The target is a YdhG-like domain-containing protein from Asanoa ferruginea.

Target sequence: MRSAPSSPRTSEGEIIKDIDEYVTRHLTEPQSSIVGAVRALMAAHAPGAHEVISRGSPAWEGKKMIAIISRSKTHITLAFARGAEFKDPHGLLDGVGKTTRHVKLKTVSDVEDARLVDYVRQAVALDAQ

Starting binder: DDEDEIDFLNFVLFLFLEAERQGDPEEEIESFILDHFDGDLEGYKEFRSVLKRRMKRKGLSEEEREVLKIMLEVVEEILKEASQ

The predicted pose of the binder on its target:
């Protein structure tokens, strides 16, 4: 029968079904702990959003997509779909343009920043409109 | 290892195909690419290969092709400047 998911992922529906599997297959420390902390942040401050895997990436959906994660060699990126609409007096958001913003997360303590709580709350408020 | 680059490609596609776009996404896409690779020239080269391979697929939507084209143009420019 078909072996374990082998070949490069060419279809989103076959390979990764949830964030636990994504972490197991793709991440090591500190990335694994960072994503765990992001899941806790979202559960605490966006309880109405649910976890999904979208095209292979962990994401959080309310009425629409609120946030999504990308992995790189040096960090985890947390992107906010409507981040350009946030009030950001703290200046932590990266990115330009009219729709998205993101933050780089290099350690678990980066996730525990009160500024991220503020961003998640704004994302939830915008999605509720 | 091109799994990471494929995953990043899919992340950008999802973000710009599934989220509502409110203008030309080129600057936003460039920002994600610059932040993701953070000067890793080997990473950019691997990503270019992954992008070229994906663009050869049949059945790409026009929107998919547009986002892929933007990504490839950004990566090509970065690599061109690094070779000078």
């Amino acid at each position: 029968m078909r072996s374990a998911p082998s070949s490069p992922r060419t279809s989103e529906g076959e390979i990764i079904k949830d964030i636990d599997e994504y972490v197991t297959r793709h991440l090591t420390e500190p990335q694994s702990s960072i994503v765990g902390a992001v899941r806790a942040l979202m559960a605490a401050h966006a309880p109405g959003a649910h976890e999904v895997i979208s095209r292979g990436s962990p994401a959080w959906e309310g009425k629409k997509m609120i946030a999504i994660i990308s992995r790189s060699k040096t960090h985890i990126t947390l992107a906010f779909a409507r981040g350009a609409e946030f009030k950001d007096p703290h200046g932590l958001l990266d990115g330009v343009g009219k729709t998205t913003r993101h933050v780089k997360l290099k350690t678990v303590s980066d996730v525990e920043d009160a500024r991220l709580v503020d961003y998640v709350r704004q994302a939830v408020a915008l999605d509720a409109q | 290892d091109d799994e990471d680059e494929i995953d990043f490609l899919n992340f950008v596609l999802f973000l710009f195909l599934e989220a509502e776009r409110q203008g030309d996404p080129e600057e936003e896409i460039e920002s994600f690419i610059l932040d993701h690779f953070d000067g890793d020239l080997e990473g950019y080269k691997e990503f270019r290969s992954v992008l070229k391979r994906r663009m050869k697929r049949k059945g790409l939507s026009e929107e998919e092709r547009e986002v892929l084209k933007i990504m490839l143009e950004v990566v090509e420019e970065i690599l061109k400047e690094a070779s000078q």

Every structure and effect described here is a computer prediction, not a measurement.

Q: What does E20D/Q22S do to the starting binder?

A: The modelled interaction gets weaker. In a binder loop, E20 pairs with target K64 and Q22 rests against target T99. Their shorter replacements only graze T99 and K98, respectively, so lost reach is a plausible cause. The starting binder remains the working design.

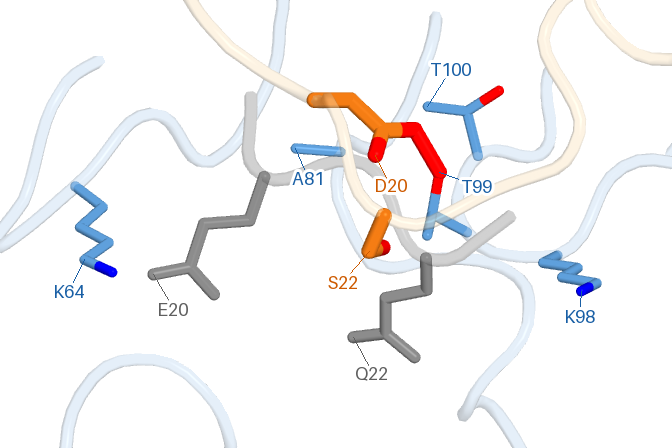
E20D/Q22S near target K64, K98 and T99, with old side chains gray, new ones orange and target residues blue. In every panel, a dashed line is a polar contact in that particular model; a bond that most other predictions lack is treated as absent in the text.

Q: How does F14M/R21H fare?

A: It underperforms in silico and is dropped. On binder helix 1, M14 covers the same target residues as F14: S54, R55, M65 and I68. Loop residue H21 adds a hydrogen bond to target T99, which R21 only brushed. These contacts do not explain the decline.

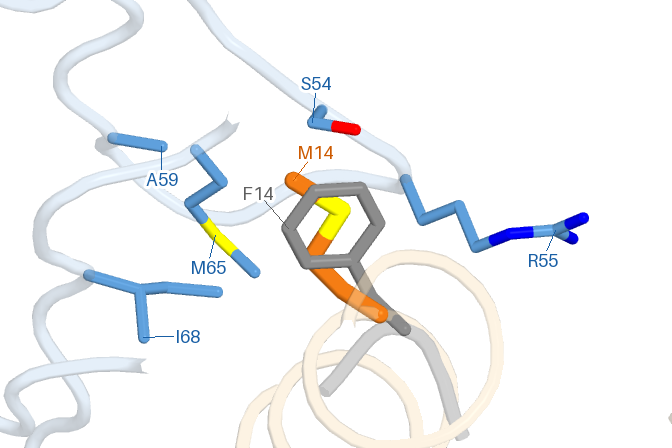
F14M beside target S54, R55, M65 and I68.

Q: What follows from E3N/F8L in helix 1?

A: This step is predicted to diminish binding and is not kept. Both positions meet the target only lightly, before and after. Nearby, however, binder D4 loses its salt bridge to target R71, so the cost may be indirect.

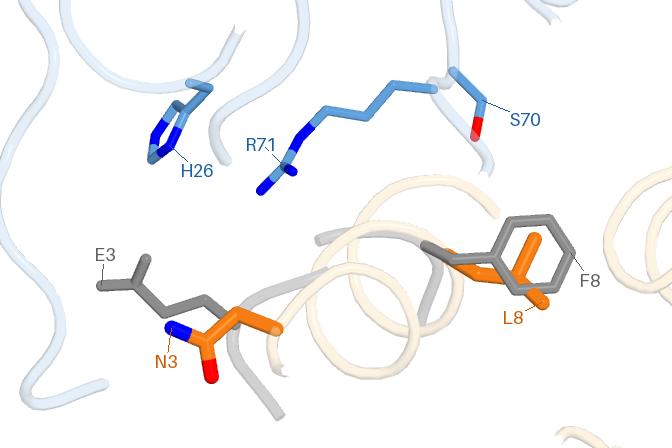
E3N/F8L near target H26, S70 and R71.

Q: What about D4G/E27P?

A: The variant is far less likely to bind, by the model, and is set aside with no reliable placement on the target. Binder D4 had paired with target R71, while E27 skimmed target V96 and G97. Glycine and proline both tend to destabilize helices, here helices 1 and 2, so either could be responsible.

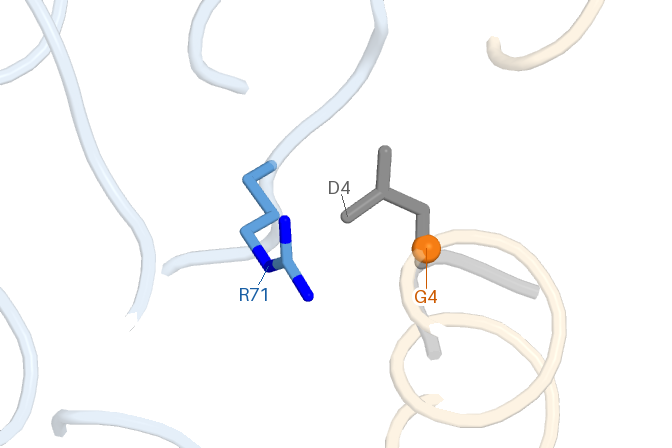
D4G beside target R71.

Q: What is the effect of E28G/D38N?

A: It yields a much poorer predicted binder, with no trustworthy bound structure, and is discarded. Binder E28 had hydrogen-bonded to target T99 and T100, whereas D38 only brushed target K104. Glycine removes the side chain at 28 and may loosen helix 2, though its effect is not isolated.

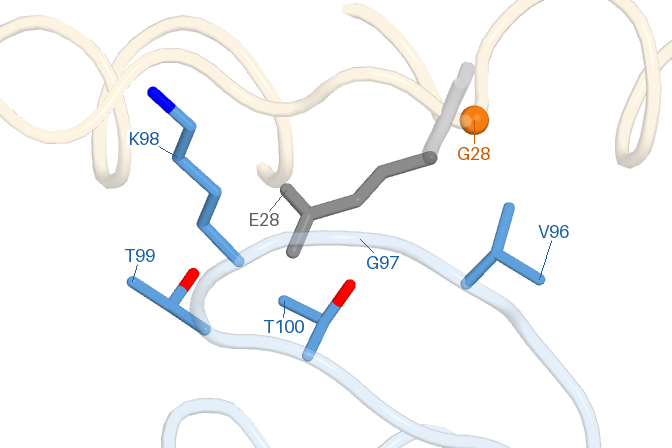
E28G beside target residues V96 to T100.

Q: And E28M/M71Q?

A: The modelled interaction gets much stronger, making this the working design. Binder M28 gives up glutamate's hydrogen bonds and lies against target G97. Binder A19 now touches target A81 and makes a backbone hydrogen bond to T99, while E20 reaches G97. Methionine may suit this spot by supporting the helix and letting its neighbors settle closer. Position 71, on helix 4, has no lasting target contact either way, but a contribution cannot be excluded.

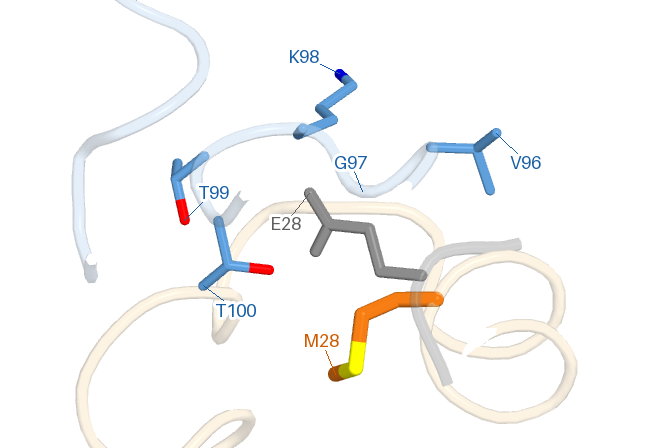
E28M beside target residues V96 to T100.

Q: How does I6L/F14Y compare with the working design?

A: It underperforms by a wide margin in silico and is rejected. Binder Y14 keeps phenylalanine's contacts and adds hydrogen bonds to target S54 and E61. Position 6 goes from no steady contact to grazing target S11 and E12. Partly burying a hydroxyl can cost more than its bonds repay, but the contacts show no clear cause.

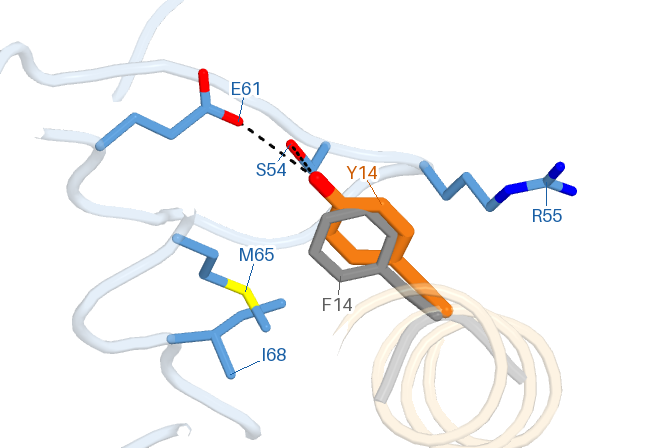
F14Y among target S54, R55, E61, M65 and I68.

Q: What does A19H/E27Y bring?

A: It is predicted to diminish binding sharply and goes no further. Binder H19 still touches target A81 but lacks alanine's backbone hydrogen bond to T99, and neighboring E20 loses its close fit against T99. Histidine may be too bulky here. Y27, like glutamate, only skims target V96, though it could share the blame.

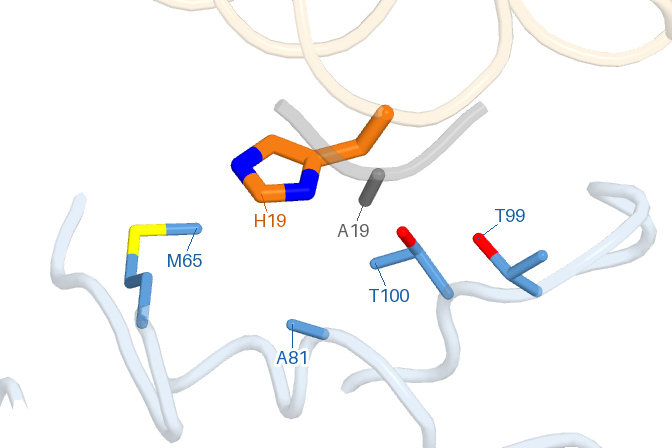
A19H near target M65, A81, T99 and T100.

Q: What happens with D4M/D35S?

A: The result is a better predicted binder and becomes the working design. Binder M4 trades a salt bridge with target R71 for snug contact with R71 and S72. On helix 2, S35 gives up aspartate's bonds to target H102 and K104 and makes a backbone hydrogen bond with H75. Binder D38 takes over the K104 salt bridge, and L13 meets target R55. Neither original acid seems essential, although the credit cannot be divided.

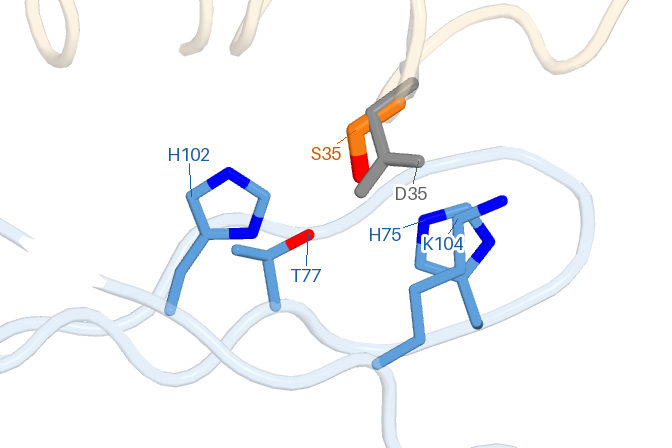
D35S near target H75, T77, H102 and K104.

Q: What about the loop changes E20L/D24W?

A: The modelled interaction gets far weaker, with no dependable arrangement of the complex, so both are dropped. Binder E20 had been lying along target G97 to T100, hydrogen-bonding to that stretch's backbone and threonines. Leucine's side chain cannot make such bonds, which probably matters. D24 had no steady target contact, but tryptophan could disturb the loop.

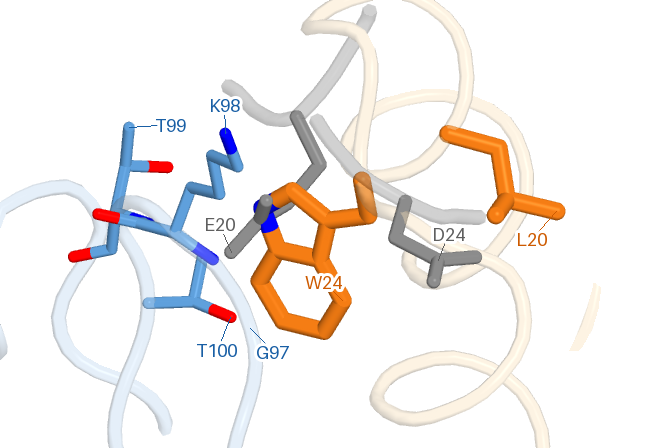
E20L/D24W overlaid on the working design's pose, near target G97 to T100.

Q: How does E3Q/D7E turn out?

A: It performs about the same in silico and is not adopted. Binder Q3 stays against target H26 and removes a like-charge encounter with target E14. The longer E7 keeps the R71 salt bridge and hydrogen-bonds to target Y22 and H26. Meanwhile binder L13 and L15 lose contact with target R55 and I68, respectively, perhaps cancelling the gains.

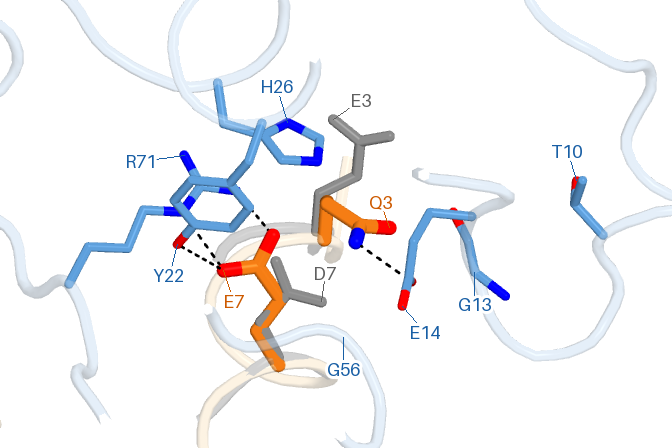
E3Q/D7E near target E14, Y22, H26 and R71.

Q: What comes of F14A/E27A?

A: This step is predicted to boost binding, and both changes join the working design. Of phenylalanine's target partners S54, R55, M65 and I68, binder A14 retains only R55, but binder E18 now rests against M65. A27 brushes target V96 as glutamate did. Alanine favors helices, and less bulk may let the binder seat better, though neither change is tested alone.

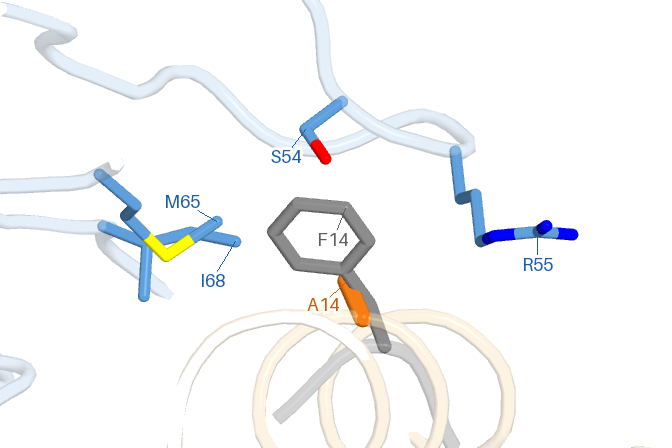
F14A near target S54, R55, M65 and I68.

Q: How does A27I/D40E do?

A: It is much less likely to bind, by the model, which finds no convincing placement, and it is discarded. Binder A27 had grazed target V96, and loop residue D40 had paired with target K73. Branched isoleucine may crowd the target or strain helix 2, while the longer glutamate may misplace the charge.

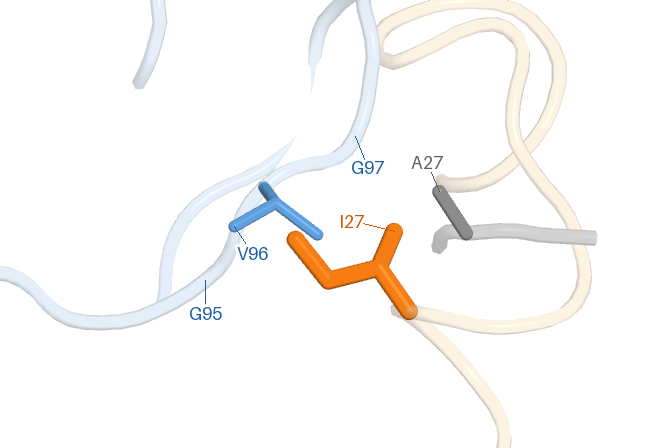
A27I overlaid on the working design's pose, near target G95, V96 and G97.

Q: What is the result of E3Q/H36L?

A: This is a far poorer predicted binder, lacking a reliable bound structure, and is not kept. Binder H36 had rested against target S72, a polar spot that may not suit leucine. E3Q appeared tolerable earlier, which casts suspicion on H36L, but E3 has since gained a salt bridge to target R25, so either loss could matter.

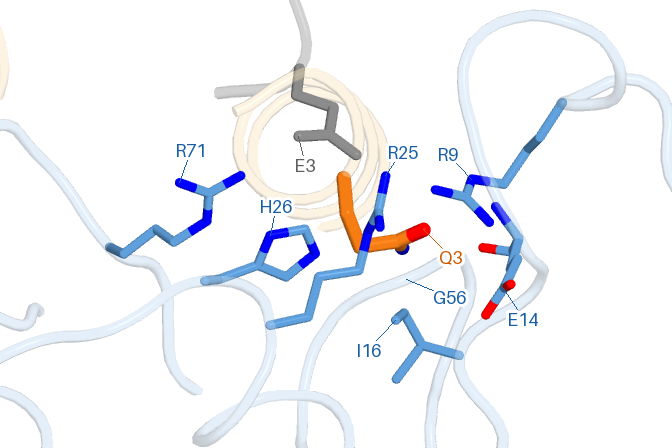
E3Q overlaid on the working design's pose, near target E14, R25, H26 and R71.

Q: What does M4E/F32L do?

A: The modelled interaction holds roughly steady, and the working design stays. Binder E4 still lies against target R71 and S72 and hydrogen-bonds to the K73 backbone, while binder D40 loses its K73 salt bridge. On helix 2, F32 spanned target T77, A79, T100 and H102, but L32 keeps only H102. The ring may be dispensable, or E4 may compensate.

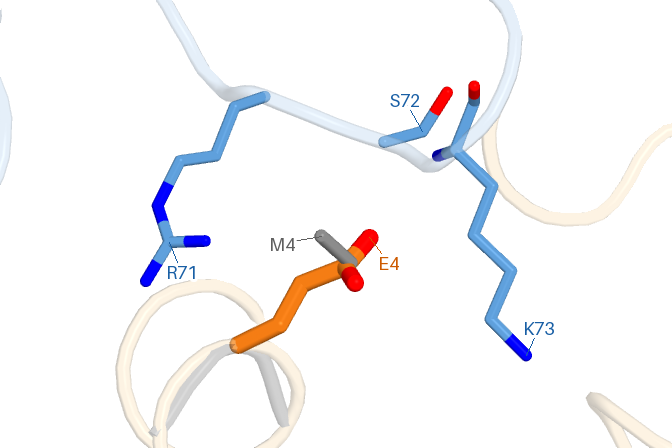
M4E beside target R71, S72 and K73.

Q: And A14S/D40E?

A: Predicted binding is essentially level, so neither change is adopted. Binder S14 swaps alanine's contact with target R55 for a hydrogen bond to S54, and stays small. E40 loses the salt bridge to target K73. That this is tolerated points to A27I as the likelier cause of the earlier A27I/D40E decline.

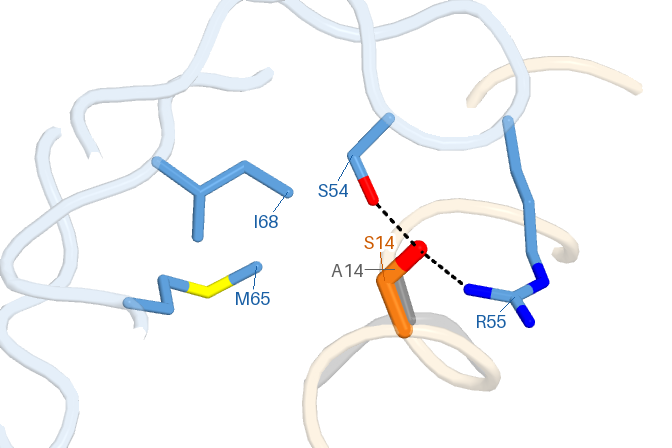
A14S near target S54, R55, M65 and I68.

The best design overall carries D4M/F14A/E27A/E28M/D35S/M71Q. It far outperforms the starting binder in silico, and its interface is predicted with confidence.

Final binder: DDEMEIDFLNFVLALFLEAERQGDPEAMIESFILSHFDGDLEGYKEFRSVLKRRMKRKGLSEEEREVLKIQLEVVEEILKEASQ

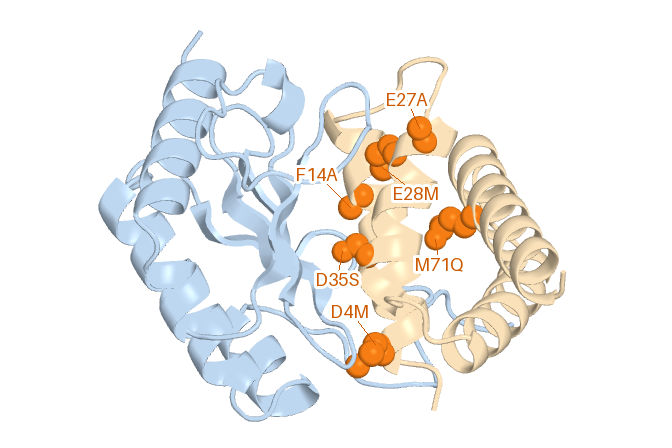
The final complex, with the target pale blue, the binder pale orange and side chains that differ from the start as orange spheres.

The predictions favor a nonpolar center, with binder F11, L15 and F32 covering the target strands around I68, A79 and H102. F11 and L15 were never varied, and leucine appears tolerable at 32. Along the target's G97 to T100 loop, they favor a small A19, a hydrogen-bonding E20 and a nonpolar M28. Alanine or serine suits binder position 14, alanine suits 27, and methionine or glutamate suits 4. Binder S35 and H36 meet target H75 and S72. Around the edge, binder acids E3, D7, D38, D40 and E64 pair with target R25, R71, K104, K73 and R55, respectively, although the K73 pairing seems optional.

Since all changes came in pairs, the warnings are inferences. The predictions disfavor glycine or proline in the contacting helices, bulky side chains at binder positions 14, 19 and 27, a shorter or nonpolar residue at 20, and possibly leucine at 36.